# Editing a minibinder against an SRPBCC domain protein

The binder covers a stretch of β-strands and adjoining loops on a ligand-binding SRPBCC domain-containing protein from Pseudomonadota. This surface mixes nonpolar side chains with a few charged ones, and the 65-residue minibinder meets it with two helices and the loop between them. All structures and effects on binding are a computational model's estimates, not measurements.

Target sequence: MKIYRLYRRQELKMSIEQAWQFFSSPHNLNQITPSFFHVDITSPVPDDLYAGLMISYRMKAVFGISMAWLSEISHCEKPKRFIYQQCVGPFHFWNHEVSFTQQDEKIMLEDIVFYSMRWSWLGDLLHAMVIHDKLKRIFDARQDYLQAHWGTLAKSERL

Starting binder sequence: QEDLLYLFYAKAEEKDLKQLLKKFKAFKKNGNFSPETLKRMEEILRQFYKERGLGEEFEEFLKEI

Computed backbone of the complex, before any changes:
């Protein structure tokens, strides 16, 4: 079973409390996800995250197939980090950690995702052809949005 | 072609749903979560299984806990 890793690191002009409030909301995360990745939140969303919270989504995959995705907050350490873990969804497993480190008047946002594909070598082929690029495009779009709203001078170094 | 993809998806989801019940049973047994948190999990799981046509199966599972 091949395990894939996606890592993103971005400096944002936010306090750690602002970052927590923004990124701990599934609605806000959905808002910064590109429109080609349709996602509807189908479970109640509380004001604050807690370990054991489950969040369900309905998404339209390629080919028009409606899929459900259920995730759990497996770890929650406010205001520093939280972890989403897939319970039901398109991957064999999916573990997404979001963390914030205060640096003066800004934070360092870090996203680390570990995931694996279903279907053995067929899933790995699909990953190489399609999935890797789609995930990259999703996180690139999120970073572009965040850069435009809370970016630092480090944006001039993205070449 | 899409019919085969749909079938594979359905098989994968069925496996996930079975594993999720085992996971929830373990959560109740080991006591890592408060009774209130477990009740919130149960409510979300009940709706999730019901929307998938598995509401009766979920209720039977709850009786077996």
């Amino acid at each position: 079973m091949k395990i894939y890793r996606l890592y993103r690191r971005q400096e944002l002009k936010m306090s750690i409390e602002q970052a927590w409030q923004f990124f701990s909301s599934p609605h806000n995360l959905n808002q910064i996800t590109p429109s080609f990745f349709h996602v509807d939140i189908t479970s109640p969303v509380p004001d604050d995250l807690y370990a054991g919270l489950m969040i369900s989504y309905r998404m339209k995959a390629v080919f028009g197939i409606s899929m459900a995705w259920l995730s759990e907050i497996s770890h929650c350490e406010k205001p520093k980090r939280f972890i989403y873990q897939q319970c039901v969804g398109p991957f064999h497993f999916w573990n997404h950690e979001v963390s914030f480190t205060q640096q003066d008047e800004k934070i360092m946002l870090e996203d680390i995702v570990f995931y694996s594909m279903r279907w053995s070598w067929l899933g790995d082929l699909l990953h190489a052809m399609v999935i890797h690029d789609k995930l990259k495009r999703i996180f690139d779009a999120r970073q572009d949005y965040l850069q435009a709203h809370w970016g630092t001078l480090a944006k001039s170094e993205r070449l | 072609q899409e019919d085969l993809l749909y079938l594979f998806y359905a098989k994968a989801e069925e496996k996930d749903l079975k594993q999720l019940l085992k996971k929830f049973k373990a959560f109740k047994k080991n006591g890592n979560f408060s009774p209130e948190t477990l009740k919130r999990m149960e409510e979300i799981l009940r709706q999730f299984y019901k929307e998938r046509g598995l509401g009766e199966e979920f209720e039977e599972f709850l009786k077996e806990i």

Each trial makes one edit to the parent sequence, the best design up to that point, and is compared with it.

## 1. R52F

R52F, in binder helix 2, is predicted to be damaging. The arginine lies near target R58, a like charge, whereas phenylalanine rests against target A68. Removing a possible repulsion and adding a nonpolar contact would ordinarily help, so the contacts leave this result unexplained.

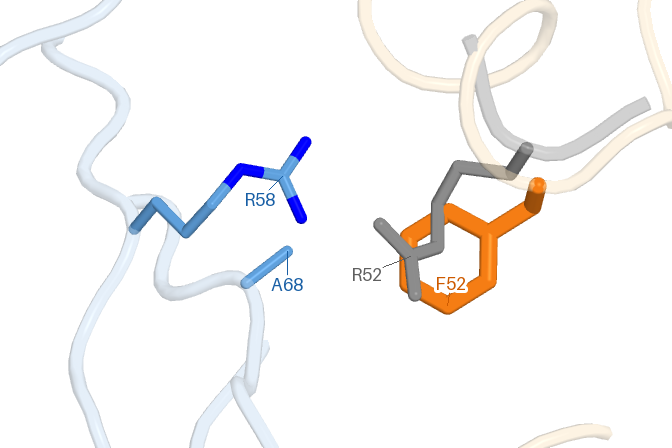
R52F beside target R58 and A68, with the old side chain in gray, the new one in orange and target residues in blue. Throughout, dashed lines are the polar contacts of just the one model drawn; the text follows the consensus of the predictions, so the two can differ.

## 2. F48Y

The calculation strongly disfavors F48Y. In helix 2, the phenylalanine sits against target S56, A68, L70 and V88; with tyrosine, the binder cannot be placed reliably. This largely nonpolar patch may lack room or a hydrogen-bond partner for the added hydroxyl.

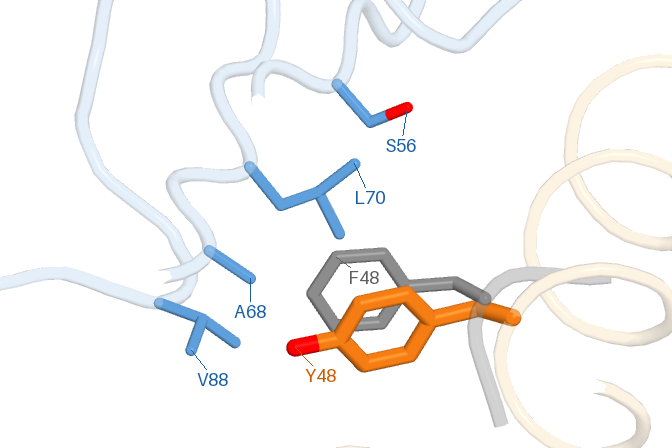
F48Y near target S56, A68, L70 and V88, with the variant laid onto the parent's pose.

## 3. Y9W

Y9W, in helix 1, is predicted to destabilize the complex severely. The tyrosine lies against target M67, but the tryptophan variant has no dependable binding position. The larger double ring may not fit there.

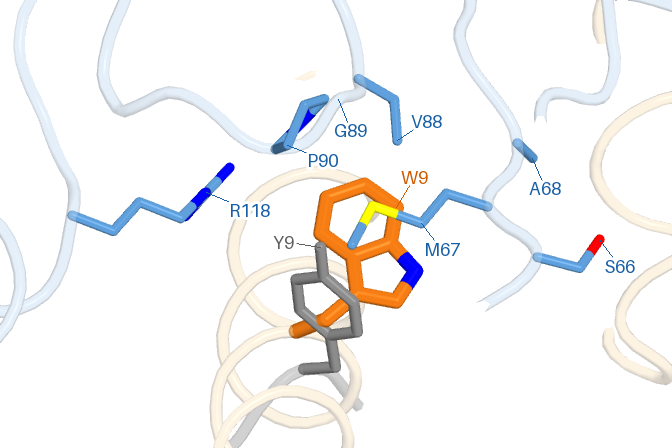
Y9W with target M67, P90, R118 and neighboring residues.

## 4. R52I

R52I underperforms in silico. Isoleucine removes the like charge near target R58 but only grazes target A68, and the binder moves. Binder D3 gains contact with target V62, and binder E13 forms a salt bridge with target R118. Meanwhile, binder Y6, A12 and D16 lose contact with target I65, R118 and V88, respectively. This rearrangement may cost more than it returns.

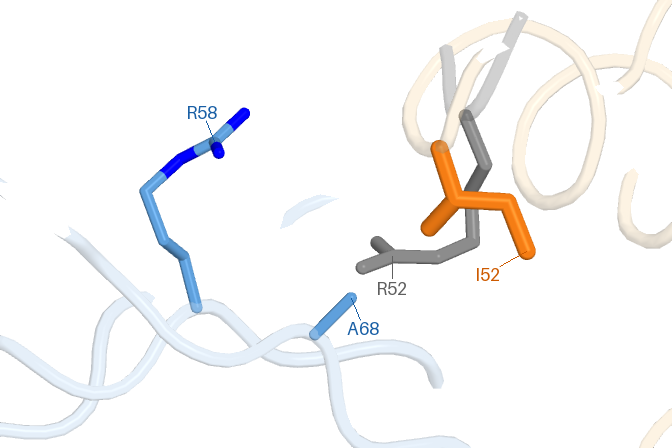
R52I beside target R58 and A68.

## 5. E13D

E13D is predicted to be highly damaging. The helix 1 glutamate only brushes target A68 and V88, yet aspartate leaves the binder's placement uncertain. Such light contacts do not explain so large an effect, although aspartate's shorter reach and lower helix propensity could contribute.

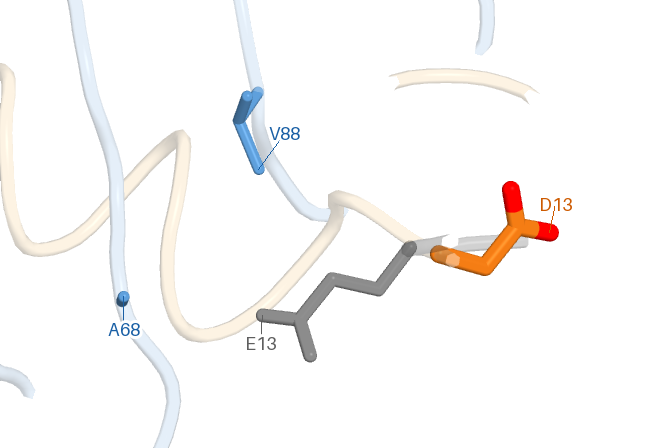
E13D near target A68 and V88, with the variant superimposed on the parent's pose.

## 6. A12W

With A12W, the binder is predicted to bind more weakly. The helix 1 alanine nestles against target R118 and W119, while tryptophan finds no consistent partner and the binder is displaced. A small side chain probably lets the helix approach this target loop closely.

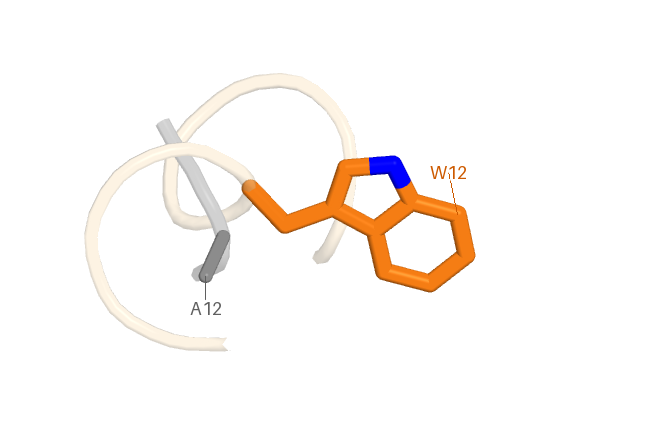
A12W with the old binder laid onto the new pose, where no target residue is close enough to be drawn.

## 7. I44V

I44V outperforms the parent sequence in silico. In helix 2, valine keeps the isoleucine's contact with target M54 and adds one with target S43. Being one carbon smaller, it may let the helix settle more comfortably while remaining nonpolar. The edit is carried into the new parent sequence.

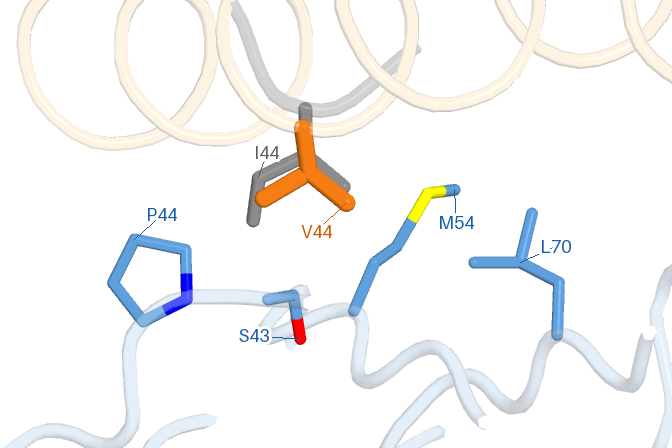
I44V among target S43, P44, M54 and L70.

## 8. D16N

The calculation disfavors D16N. The helix 1 aspartate touches target V88, hydrogen-bonds to the backbone of target G89 and forms a salt bridge with target R118. Asparagine preserves the first two interactions but makes only a hydrogen bond to the arginine. Since the two side chains have similar shapes, the negative charge appears to matter.

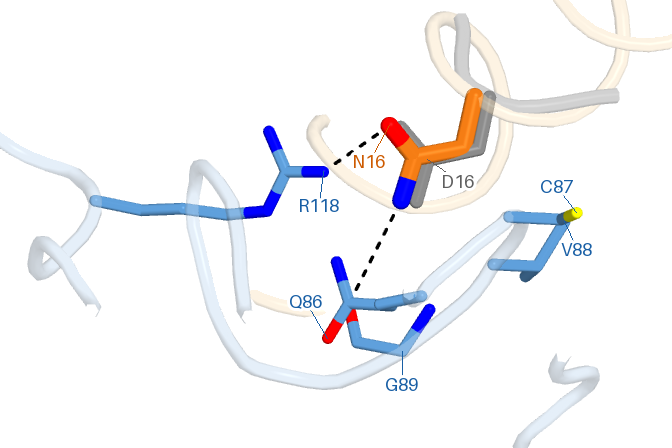
D16N with target V88, G89 and R118.

## 9. R40S

R40S is predicted to be tolerated, with essentially no change. The helix 2 arginine skims target Y50, and serine forms a hydrogen bond to it. That bond may merely replace one with water. The parent sequence retains R40.

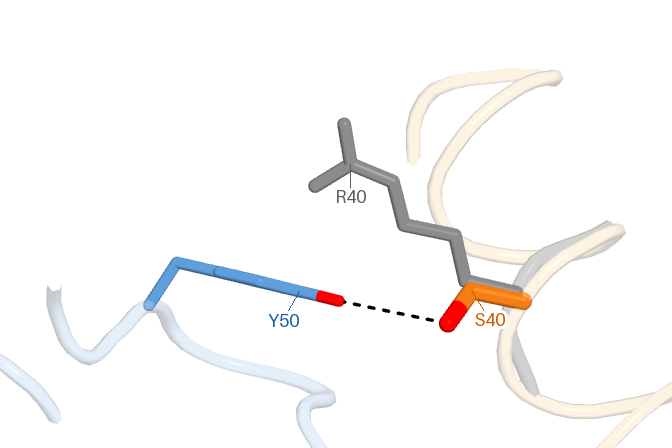
R40S beside target Y50.

## 10. D16Y

D16Y is predicted to destabilize the complex greatly. Tyrosine hydrogen-bonds to target H92 and leans on target R118, but gives up the salt bridge, the bond to target G89 and the contact with target V88. It loses more of the aspartate's interactions than asparagine does, which plausibly explains the larger penalty.

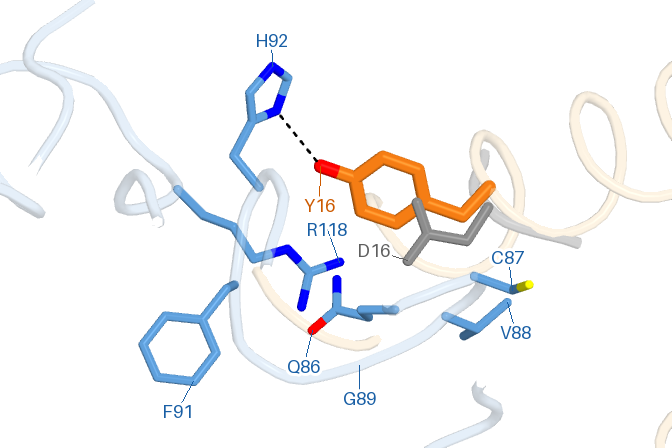
D16Y with target V88, G89, H92 and R118.

## 11. F33Y

F33Y, in the binder's connecting loop, is predicted to be advantageous. The ring stays against target A51 and G52, and the new hydroxyl hydrogen-bonds to target E72. Elsewhere, binder M41 gains contact with target M54, while binder L20 and V44 lose contact with target L70 and S43, respectively. The gain probably comes from giving the hydroxyl a good acceptor while preserving the ring's fit. F33Y joins I44V in the parent sequence.

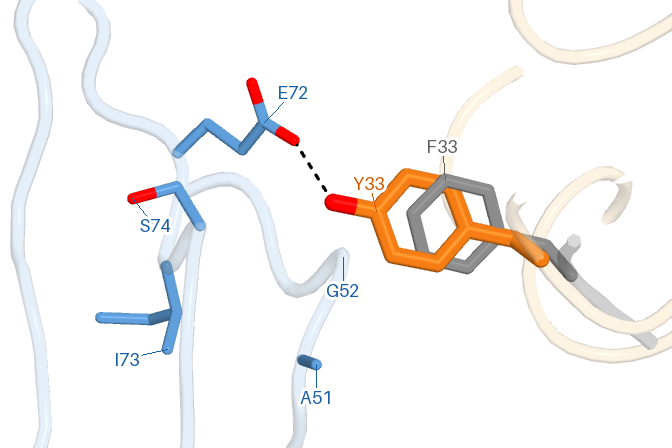
F33Y with target A51, G52 and E72.

## 12. R52I

On the updated parent sequence, R52I again underperforms in silico. Both side chains make only glancing contact with target A68, but the binder repositions. Binder E2 gains a salt bridge with target K134, binder D3 meets target V62, and binder Y9 trades target W119 for R118. Binder L5 and Y6 lose target F63 and I65. Why this position prefers arginine remains unclear.

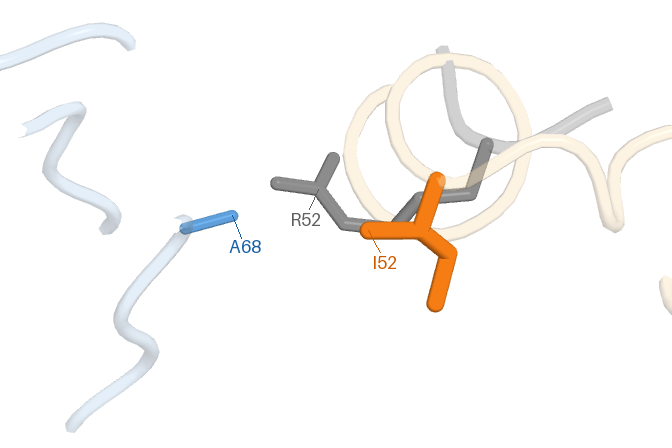
R52I beside target A68.

## 13. F48V

The F48V variant is predicted to bind more weakly. Valine scarcely reaches target S56 and L70 and loses target A68 and V88, although binder L20 regains target L70. Together with the tyrosine result, this suggests that the patch needs a large side chain without a polar tip.

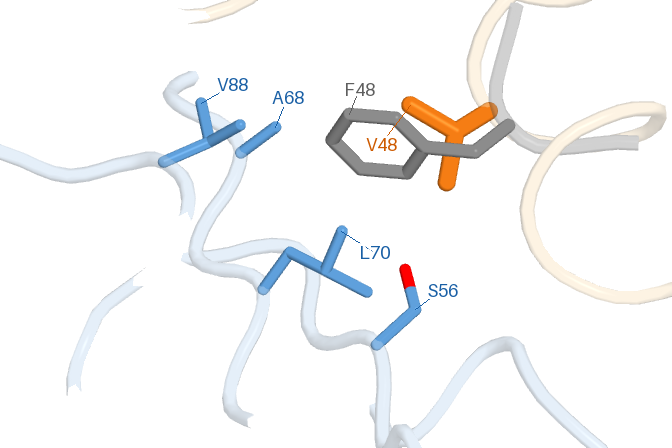
F48V facing target S56, A68, L70 and V88.

## 14. Y9M

Y9M performs about as well as the parent sequence in silico. The tyrosine now contacts target M67, P90 and W119; methionine keeps only M67, and binder Y6 loses target I65. A flexible nonpolar chain apparently suffices where bulky tryptophan does not. Y9 is retained.

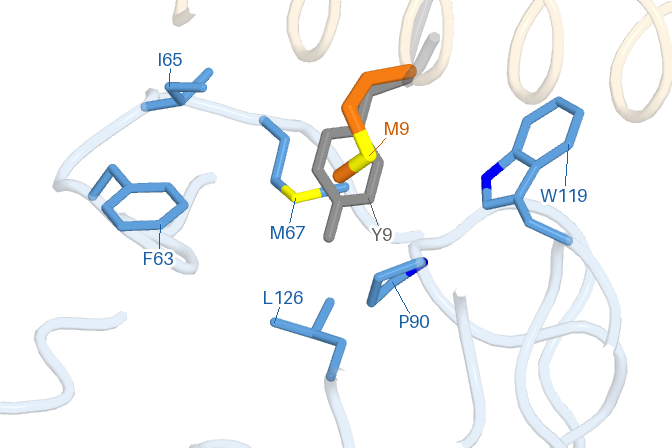
Y9M with target M67, P90, W119 and neighboring residues.

## 15. L45I

The calculation is indifferent to L45I. Both isomers contact target M54 from helix 2, and binder L20 picks up target M54 and L70 without evident benefit. Nonpolar character seems to matter more here than branching. L45 stays.

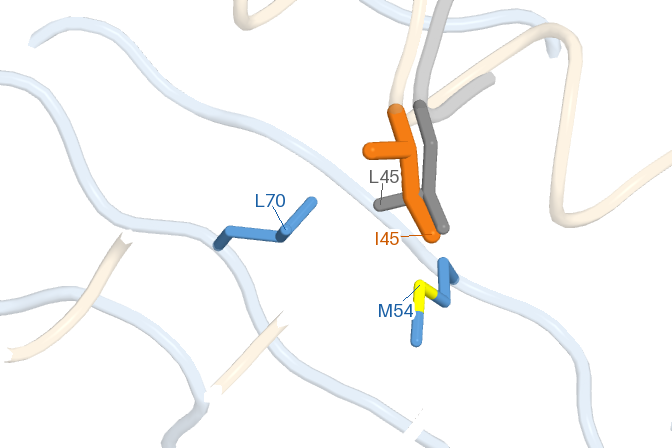
L45I beside target M54 and L70.

## 16. L5V

L5V is predicted to be tolerated, without a clear gain. Near the start of helix 1, valine keeps the leucine's contact with target F63 and adds target I65. This nonpolar loop and strand edge seem to accept either size. The parent sequence keeps L5.

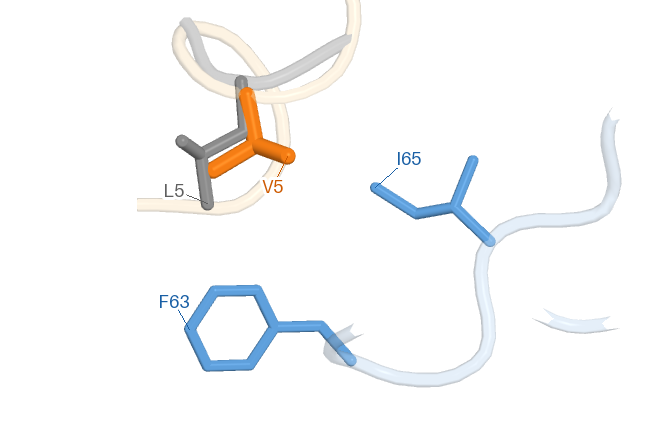
L5V beside target F63 and I65.

## 17. E13K

E13K is disfavored by the calculation. The glutamate lightly touches target V88, whereas lysine has no lasting contact. Binder Y9 loses target P90 and W119, while binder L20 and V44 regain target L70 and S43. Charge reversal may contribute, but cannot be the whole story at this position, since aspartate keeps the charge and is also disfavored.

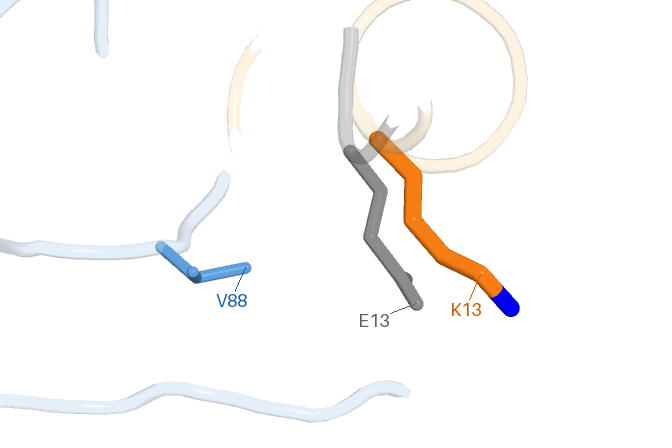
E13K beside target V88.

## 18. F8V

F8V leaves the predicted stability of the complex about unchanged. Valine, like phenylalanine, contacts target W119 from helix 1, although binder Y9 loses target P90. An aromatic ring appears unnecessary here. The edit is not carried forward.

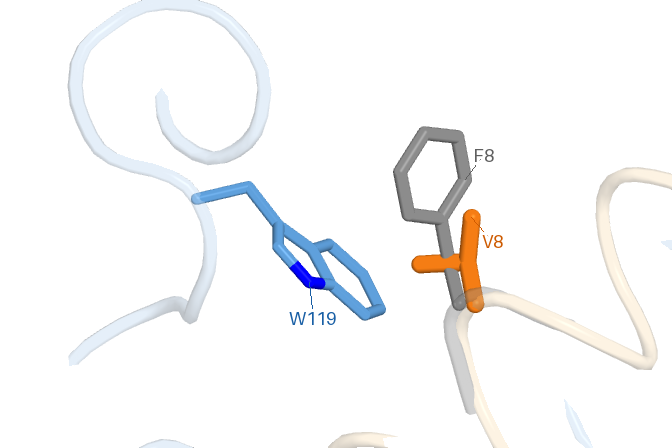
F8V beside target W119.

## The resulting design

The best design overall carries I44V and F33Y. It far outperforms the starting binder in silico, and its interface is predicted with confidence.

Final binder sequence: QEDLLYLFYAKAEEKDLKQLLKKFKAFKKNGNYSPETLKRMEEVLRQFYKERGLGEEFEEFLKEI

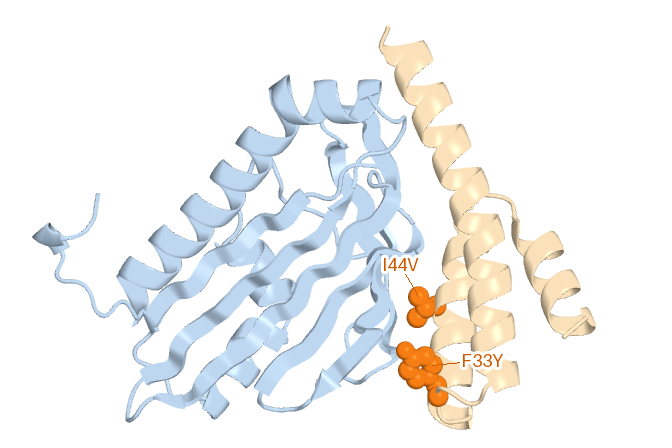
The final complex, with the target in pale blue, the binder in pale orange and the side chains changed by I44V and F33Y as orange spheres.

## What this target wants from a binder

The predictions favor a nonpolar face supported by well-matched polar contacts. Binder position 48 prefers phenylalanine over target S56, A68, L70 and V88. Position 16 prefers aspartate, which engages both the backbone of target G89 and the charge of target R118. Tyrosine at 33 combines a ring against target A51 and G52 with a hydrogen bond to target E72, which also forms a salt bridge with the untested binder K23.

Small side chains are favored at binder position 44, where valine meets target M54, and at 12, where alanine lies against target R118. Positions 5, 8, 9 and 45 accept the alternative nonpolar side chains of similar or smaller size that were tried, and 40 accepts serine.

The calculations argue against tryptophan at 9 or 12, tyrosine or valine at 48, and loss of the charge at 16. They also favor keeping binder E13 and R52, whose sparse contacts understate the predicted cost of replacing them.